Target, a ribonuclease from the Terrabacteria group: MPNRTHLQPAYRGRPGEGANSTLPDASVASSAQSSTTDLRAPSGMPVVLAQDLPPEAQETIDLIHQGGPFPFSKDGSTFQNREGLLPAESMGYYAEYTVITPGSSDRGARRIVAGAKGELYYTADHYASFSWVEE

Starting binder, a 119-residue nanobody: EVQLVESGGGLVQAGGSLRLSCAASGFTDGNKWMYWYRQAPGKQRVVVASISPSGNLYYSNSVKGRFTISRDNAKNTVYLQMNSLKPEDTAVYYCARGVDDPPGDKFHWGQGTQVTVSS

Folding the sequences together gives this model.
């Protein structure tokens, strides 16, 4: 597995990790299509079927599988998992994507976070809690 | 002061075309992502198209193939060419511009322009 290097611009939606840009955020979306048969929800995490998510979340998942294009500047940027609510992984393993919230005057609080091995997590509360997304 | 002003809305028959413009003034922080949102009667406002500073384009499924977003940086203006209009496209159309300072998910908004598509 090519090793991902650290440090990305704080507000970039895509990782130009500078000399460390071997993990573009869009590549996490591309990589998400492989090896999903071995993935399991973290112990104690709620599980949701992708088909039971709001339509906007399903659209985000489709865009992740297609590799974009994405609607917002921060789509595909590194999610750092500072609160440790997702399994511990190397820098750049997780990428965040907007789930459009109709009526919001900003990006809203809904996101899909994708792991490099194809994991999908849904949050409706701006990363304060997550559900494992079962496709 | 920063300002976004939409224009070009109006009444058009189904199948027709309109071109919306969004003139930006007062911004000093370079090119940013620009967006078109719309709010149909009784519905909530949603993004329908966006354009990045490098020219990457996004369209919602409801408008893909019919609408084209573009920008003219010399005029600080973003356009939405709307073709093959349907009654369901009736809405107030809003221009929005991304804000990166402070870090967050916020936008500057225009006041909107009405588009009405009649059968």
């Amino acid at each position: 597995m090519p090793n991902r290097t650290h440090l990305q611009p704080a507000y970039r939606g895509r990782p130009g990790e500078g000399a460390n840009s071997t993990l573009p955020d869009a590549s996490v979306a591309s990589s998400a299509q492989s090896s999903t048969t071995d993935l399991r929800a973290p112990s104690g995490m709620p599980v949701v079927l992708a088909q039971d998510l709001p339509p906007e979340a399903q659209e985000t998942i489709d865009l992740i599988h297609q590799g974009g294009p994405f609607p917002f500047s921060k789509d595909g940027s590194t999610f750092q998992n500072r609160e440790g609510l997702l399994p511990a992984e190397s820098m750049g393993y997780y990428a965040e994507y907007t789930v459009i919230t109709p009526g919001s005057s900003d990006r809203g609080a809904r996101r899909i976070v994708a792991g490099a091995k194809g994991e999908l997590y849904y949050t409706a509360d701006h990363y304060a809690s997550f559900s494992w997304v079962e496709e | 002061e920063v300002q976004l002003v939409e224009s070009g809305g109006g009444l058009v028959q189904a199948g027709g075309s309109l071109r919306l413009s969004c003139a930006a003034s007062g911004f000093t922080d370079g090119n940013k992502w620009m967006y078109w949102y719309r709010q149909a009667p009784g519905k909530q406002r949603v993004v329908v198209a966006s354009i990045s500073p490098s020219g990457n384009l996004y369209y919602s499924n409801s408008v893909k193939g019919r609408f084209t977003i573009s920008r003219d940086n010399a005029k600080n203006t973003v356009y939405l060419q709307m073709n093959s209009l349907k009654p369901e496209d009736t809405a107030v159309y809003y221009c929005a511009r991304g804000v990166d300072d402070p870090p967050g998910d916020k936008f500057h908004w225009g006041q909107g322009t009405q588009v009405t598509v009649s059968s």

The site consisted mostly of target loops. Binder W33, Y35, V47, S50 and Y58 gathered around target F70 to S73, while framework residues Q44 to V46 met target P102 and G103. In CDR3, binder D105 formed salt bridges with target K74, R107 and R111, and binder F107 lay against target F72 and D106.

Numbering is sequential along each chain, without an antibody scheme. All structures and binding effects were predicted by computation, and none was measured.

## Trial 1: Y35R

Predicted affinity after Y35R stood far below that of the starting design, which remained the baseline, the best design so far. The CDR1 tyrosine had rested against target F72, and the variant could not be placed reliably. A charge probably suited that nonpolar ring poorly.

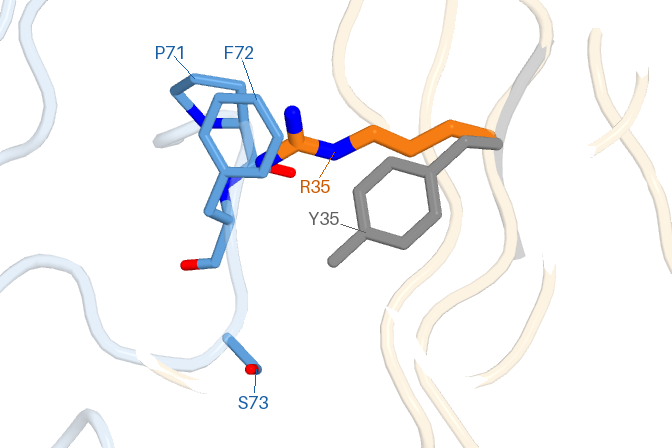
Y35R laid onto the earlier pose, with the old side chain gray, the new one orange and target P71, F72 and S73 blue. The close-ups each come from a single predicted structure, whose polar contacts are dashed; the text counts only contacts that most of the models share.

## Trial 2: D105I and F107R

Carrying D105I and F107R, the nanobody was predicted to bind far more weakly than the baseline. No dependable complex emerged. Isoleucine could not keep the aspartate's salt bridges, and arginine displaced a ring beside target F72, so either could have been responsible.

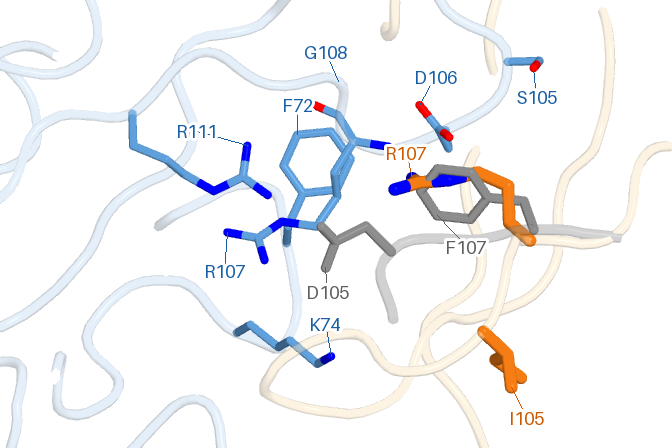
D105I and F107R on the earlier pose, near target F72, K74, R107 and R111.

## Trial 3: G104S and K106G

Introducing G104S and K106G raised predicted affinity, and both entered the baseline. Before and after, these CDR3 positions only grazed target K74 and D106, respectively. Between them, binder D105 gained a hydrogen bond to target H126, suggesting that the pair helped position the loop.

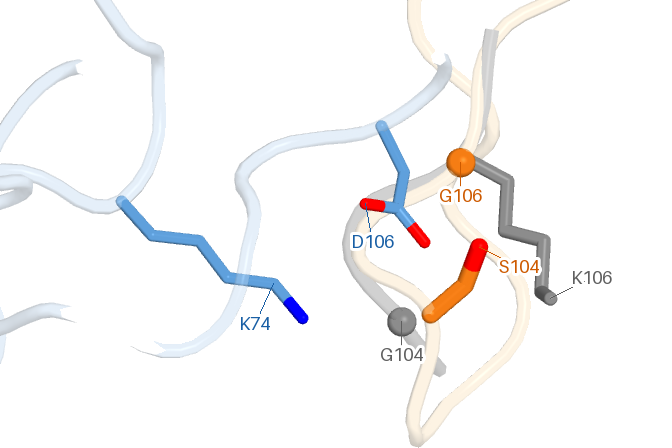
G104S and K106G with target K74 and D106.

## Trial 4: D100Q and G106H

The D100Q and G106H replacements severely compromised predicted affinity. Binder position 100 had no persistent contact in either form, and position 106 stayed at the edge of target D106. Binder D105 lost its bond to target H126, possibly through a change in CDR3 shape.

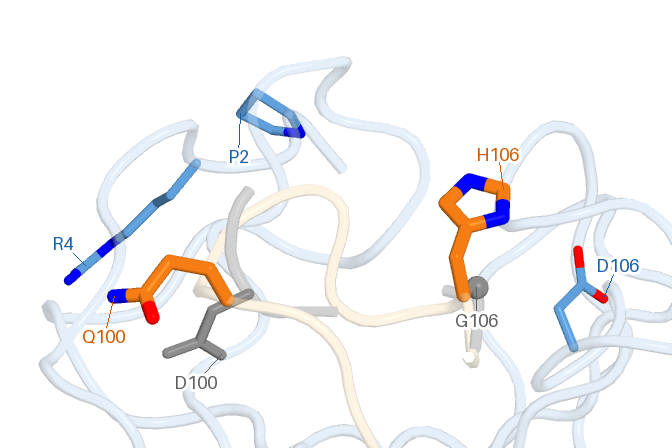
D100Q and G106H with target P2, R4 and D106.

## Trial 5: W33L and Y58I

Against a variant with W33L and Y58I, the baseline was predicted to be much the better binder. W33 in CDR1 had covered target P71, F72 and S73, and Y58 in CDR2 had met target F70 and P71. The variant had no reliable placement, perhaps because branched side chains could not reproduce those flat surfaces.

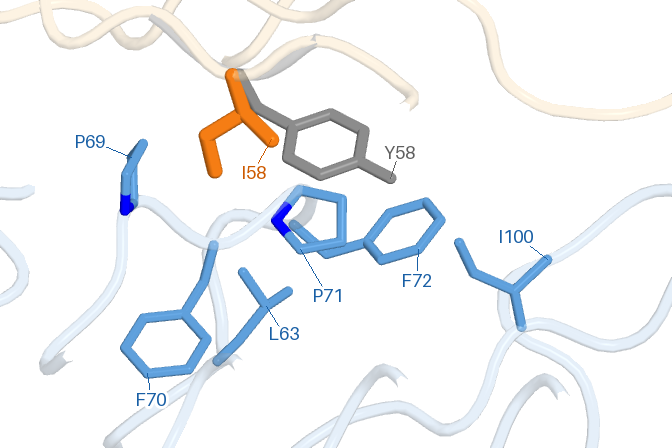
Y58I on the earlier pose, near target F70, P71 and I100.

## Trial 6: Y35L and D105G

The computed outcome of Y35L and D105G for binding was a large loss. In the baseline, Y35 touched target F72 and hydrogen-bonded to the target S73 backbone, while D105 paired with target R107 and R111. The replacements removed the groups behind those contacts, and the resulting complex was uncertain.

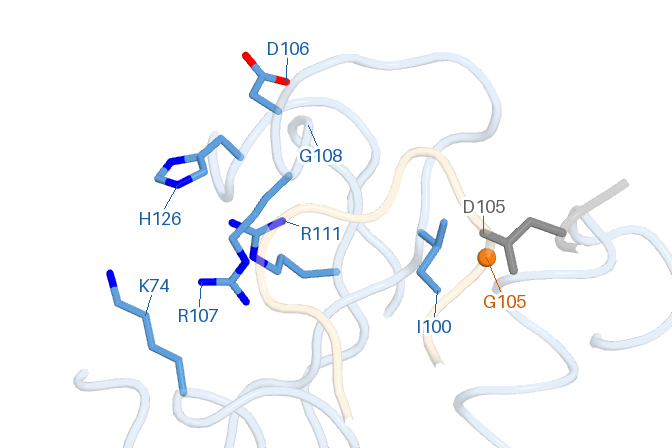
D105G with target K74, R107, R111 and H126.

## Trial 7: L57T

Predicted affinity after L57T stood above that of the baseline, and the replacement was carried forward. Leucine and threonine at this CDR2 position both only brushed target P69. The binder shifted on the target, but the local contacts did not explain the gain.

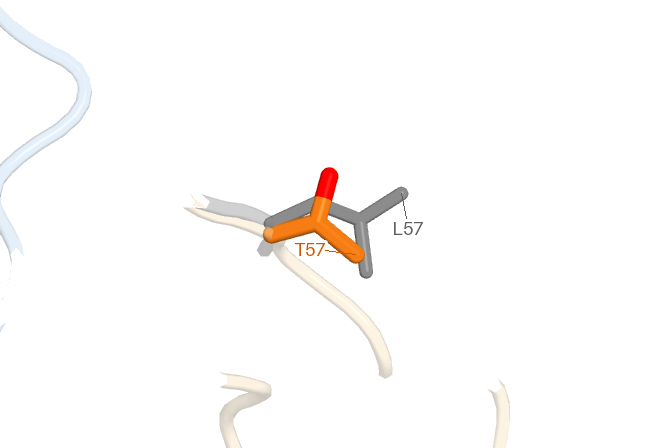
L57T, with no target residue near enough to draw.

## Trial 8: Y58L and D105H

With Y58L and D105H, the nanobody was expected to be a far weaker binder than the baseline. It found no convincing orientation. Leucine removed the ring beside target F70 and P71, and histidine lacked the negative charge that had complemented target K74, R107 and R111.

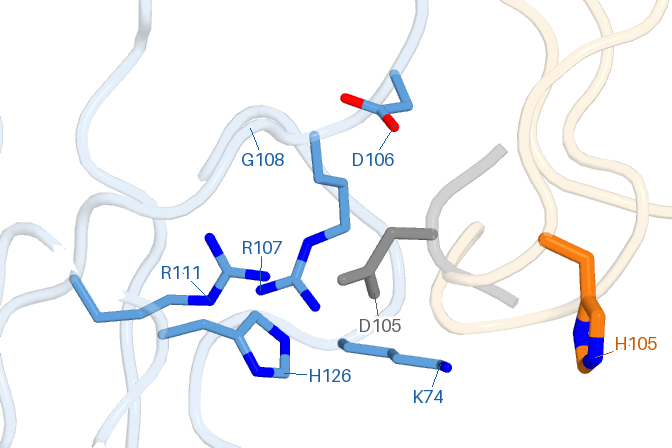
D105H on the earlier pose, among target K74, R107, R111 and H126.

## Trial 9: D105W and F107V

Introducing D105W and F107V sharply lowered predicted affinity. Tryptophan put a bulky neutral ring where the salt bridges had been, and valine offered less surface for target F72 and D106. Both plausibly contributed, although no trustworthy structure was obtained.

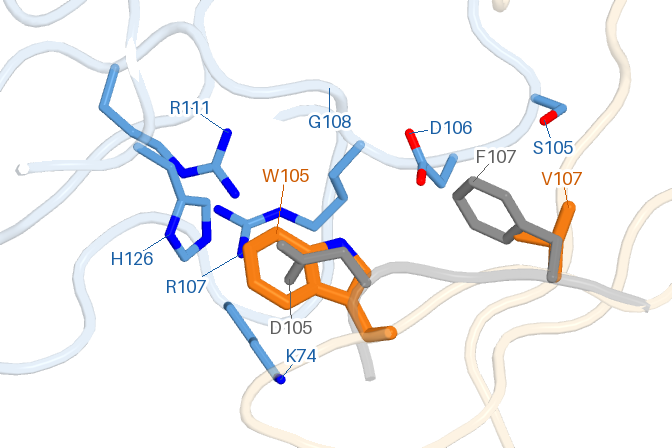
D105W and F107V on the earlier pose, near target K74, D106, R107 and R111.

## Trial 10: Y58W and F107L

The Y58W and F107L replacements greatly weakened modelled binding. The binder shifted: position 58 left target F70 and P71 for Q66 and G67, and position 107 left target F72 and D106 for P69. Binder Y35 also lost its bond to target S73. The effects of the two replacements could not be separated.

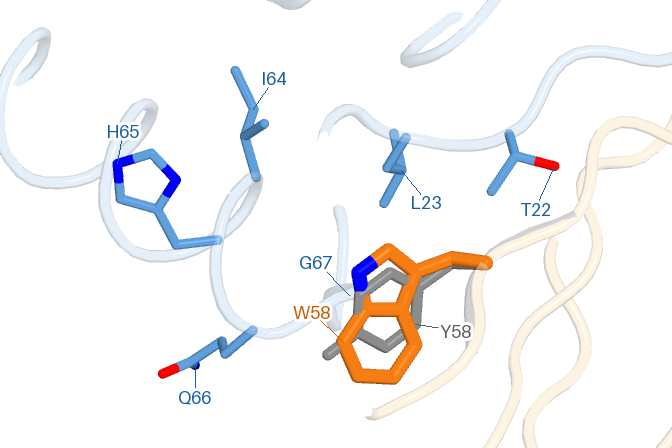
Y58W near target Q66 and G67, with the old binder laid onto the new pose.

## Trial 11: Y58F

Set against Y58F, the baseline was by far the better predicted binder. The ring moved from target F70 and P71 to D125 as the binder shifted, and hydrogen bonds to target S73, R107 and H126 disappeared. Only a hydroxyl had been removed, and the tyrosine's contacts did not explain so large an effect.

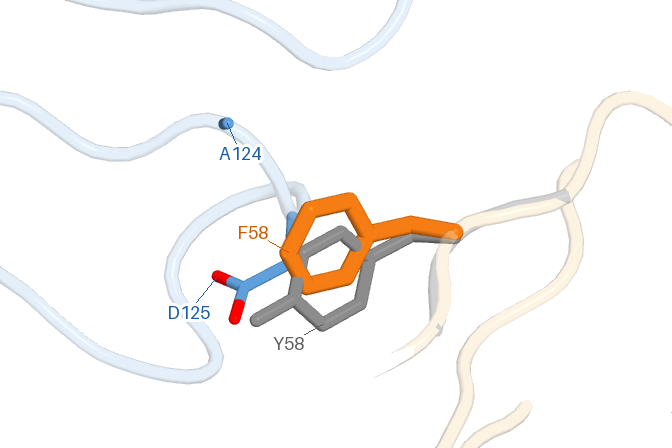
Y58F near target A124 and D125, with the old binder laid onto the new pose.

## Trial 12: W33H

The predicted outcome of W33H for binding was essentially no change, and the baseline kept W33. Histidine retained the contact with target S73 but gave up P71 and F72. The full tryptophan surface therefore appeared dispensable, at least with a smaller aromatic ring in its place.

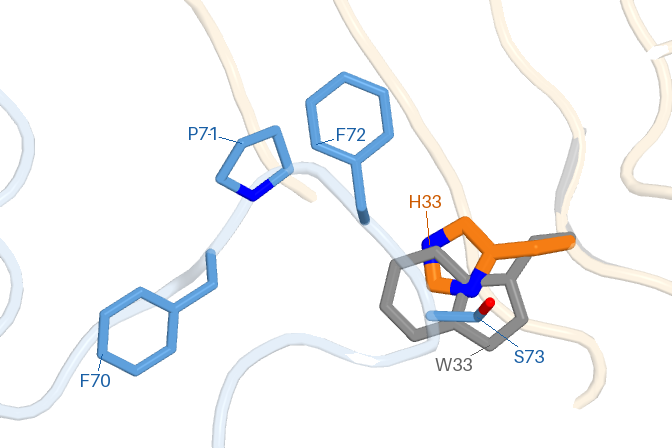
W33H with target F70, P71, F72 and S73.

## Trial 13: Y58I

Computed affinity after Y58I stood below that of the baseline. The binder adopted a different orientation, with isoleucine against target D125 instead of F70 and P71. Aromatic rings often stack well on proline, an interaction that isoleucine probably could not replace.

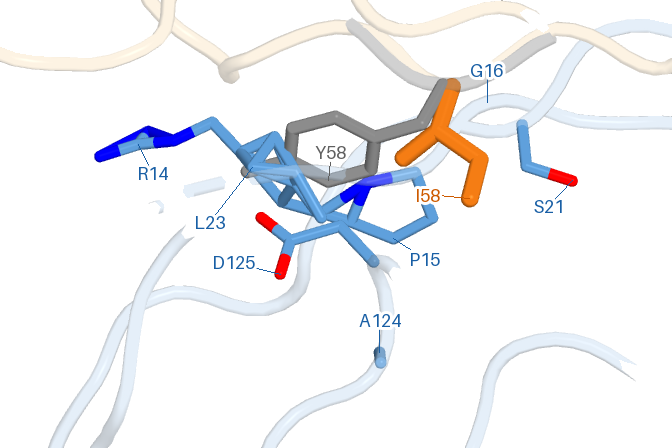
Y58I near target A124 and D125, with the old binder overlaid on the new pose.

## Trial 14: D100Q

Carrying D100Q alone, the nanobody was predicted to bind far more weakly than the baseline. The aspartate had only skimmed target S73, and glutamine made no lasting contact. The binder nevertheless shifted, losing the bonds from Y35 to target S73 and from D105 to target H126. The aspartate may have supported CDR3 shape or attracted nearby positive charge on the target.

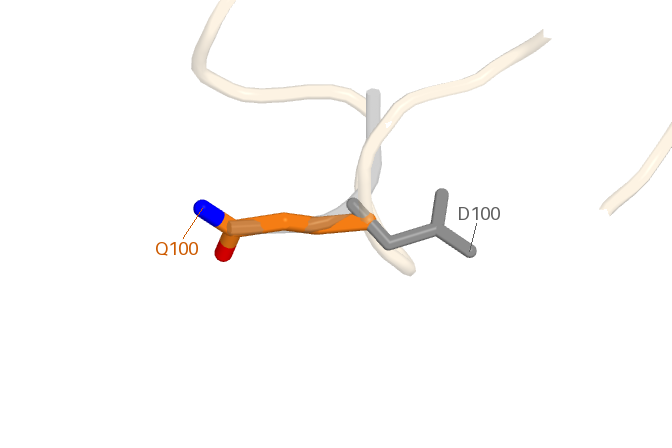
D100Q, with the old binder laid onto the new pose and no target residue near enough to draw.

## Trial 15: Y58G

Introducing Y58G lowered predicted affinity by a wide margin. Without a side chain, the position lost target F70 and P71 and found no stable substitute. The binder sat differently, consistent with this residue helping to set its orientation.

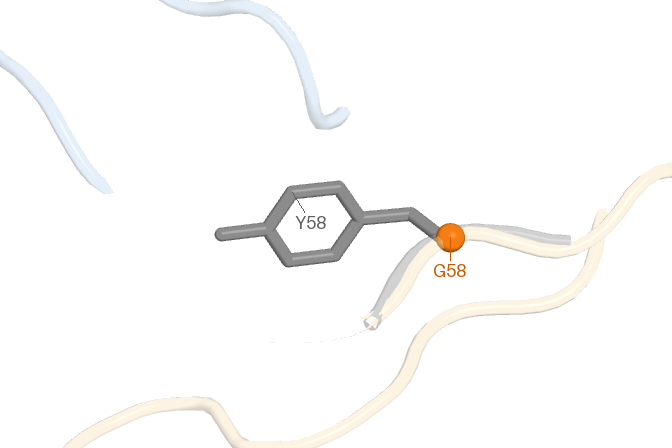
Y58G, with the old binder overlaid on the new pose and no target residue within drawing range.

## Trial 16: Y58W and G98E

The Y58W and G98E replacements boosted predicted affinity, and both joined the baseline. Tryptophan kept target F70 and P71 and also reached I100. In CDR3, glutamate hydrogen-bonded to target S73, where glycine had made no regular contact. The binder shifted, and Y35 lost its bond to the target S73 backbone.

Broader nonpolar contact and the new bond may both have helped, but neither replacement was tested alone. Y58W had fared very differently alongside F107L, so the accompanying replacement mattered.

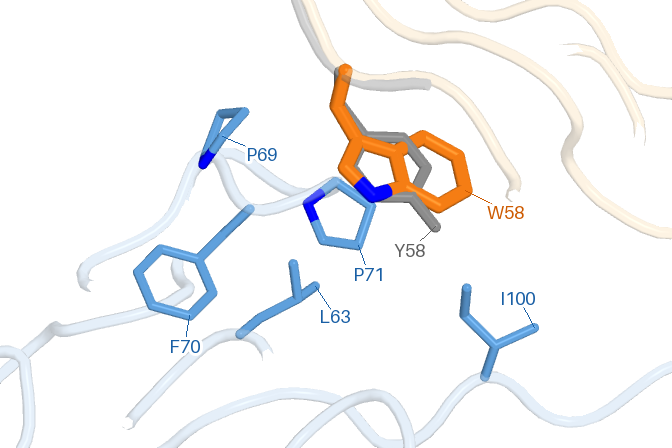
Y58W with target L63, P69, F70, P71 and I100.

## Trial 17: Y35K and E98T

After Y35K and E98T, the baseline remained much the better predicted binder. The variant could not be positioned with confidence. Lysine exchanged the ring beside target F72 for a charge, and threonine may have been too short to reach target S73 as glutamate had.

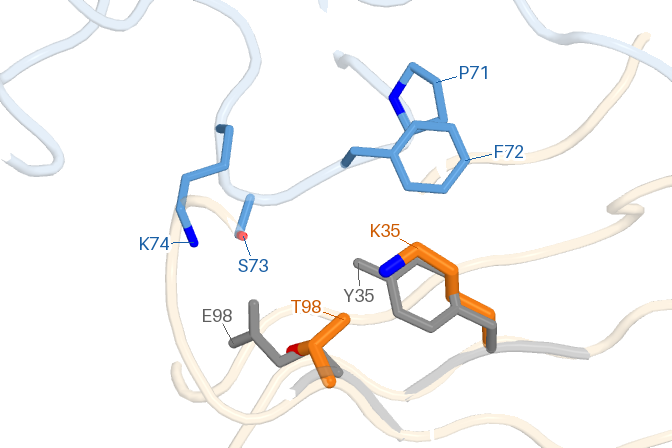
Y35K and E98T on the earlier pose, near target P71, F72, S73 and K74.

## Final design

The best design came from trial 16 and carried L57T, Y58W, G98E, G104S and K106G: EVQLVESGGGLVQAGGSLRLSCAASGFTDGNKWMYWYRQAPGKQRVVVASISPSGNTWYSNSVKGRFTISRDNAKNTVYLQMNSLKPEDTAVYYCAREVDDPPSDGFHWGQGTQVTVSS

It was predicted to bind far better than the start, and its interface was modelled with confidence.

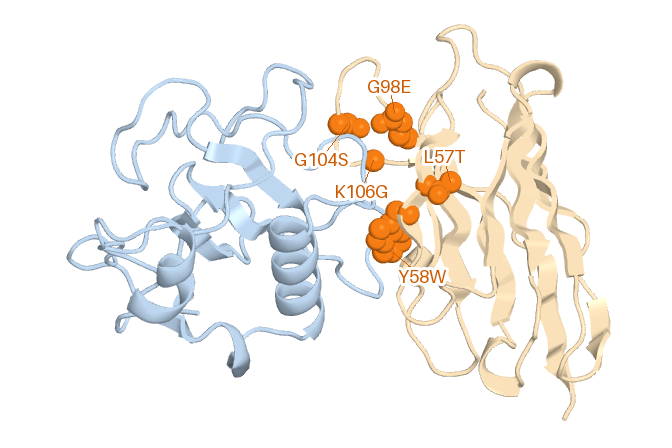
The final complex, with the target pale blue, the binder pale orange and side chains that differ from the start as orange spheres.

## What the target wanted from a binder

The predictions favored aromatic side chains around target F70, P71 and F72, supplied by binder Y35, W58 and F107. Every variant that replaced Y35 or F107 fared far worse, although only Y35R was tested alone. At binder position 58, tyrosine outperformed phenylalanine, isoleucine and glycine, while tryptophan was favored together with E98, which bonded to target S73. Binder position 33 accepted either tryptophan or histidine.

The target's basic patch favored acidic partners. In the final model, binder D105 paired with target R107 and R111 and bonded to H126, and binder D100 formed a salt bridge with target K74. Neutralizing D100 was costly by itself, as was every paired replacement involving D105.

Binder R45, S50 and W109 added hydrogen bonds to the target backbone but were never varied. At the rim, the predictions favored small residues: binder T57 and the S104 and G106 pair. They argued against placing positive charge beside target F72, removing the rings at binder positions 35, 58 and 107, or giving up the aspartates at binder positions 100 and 105.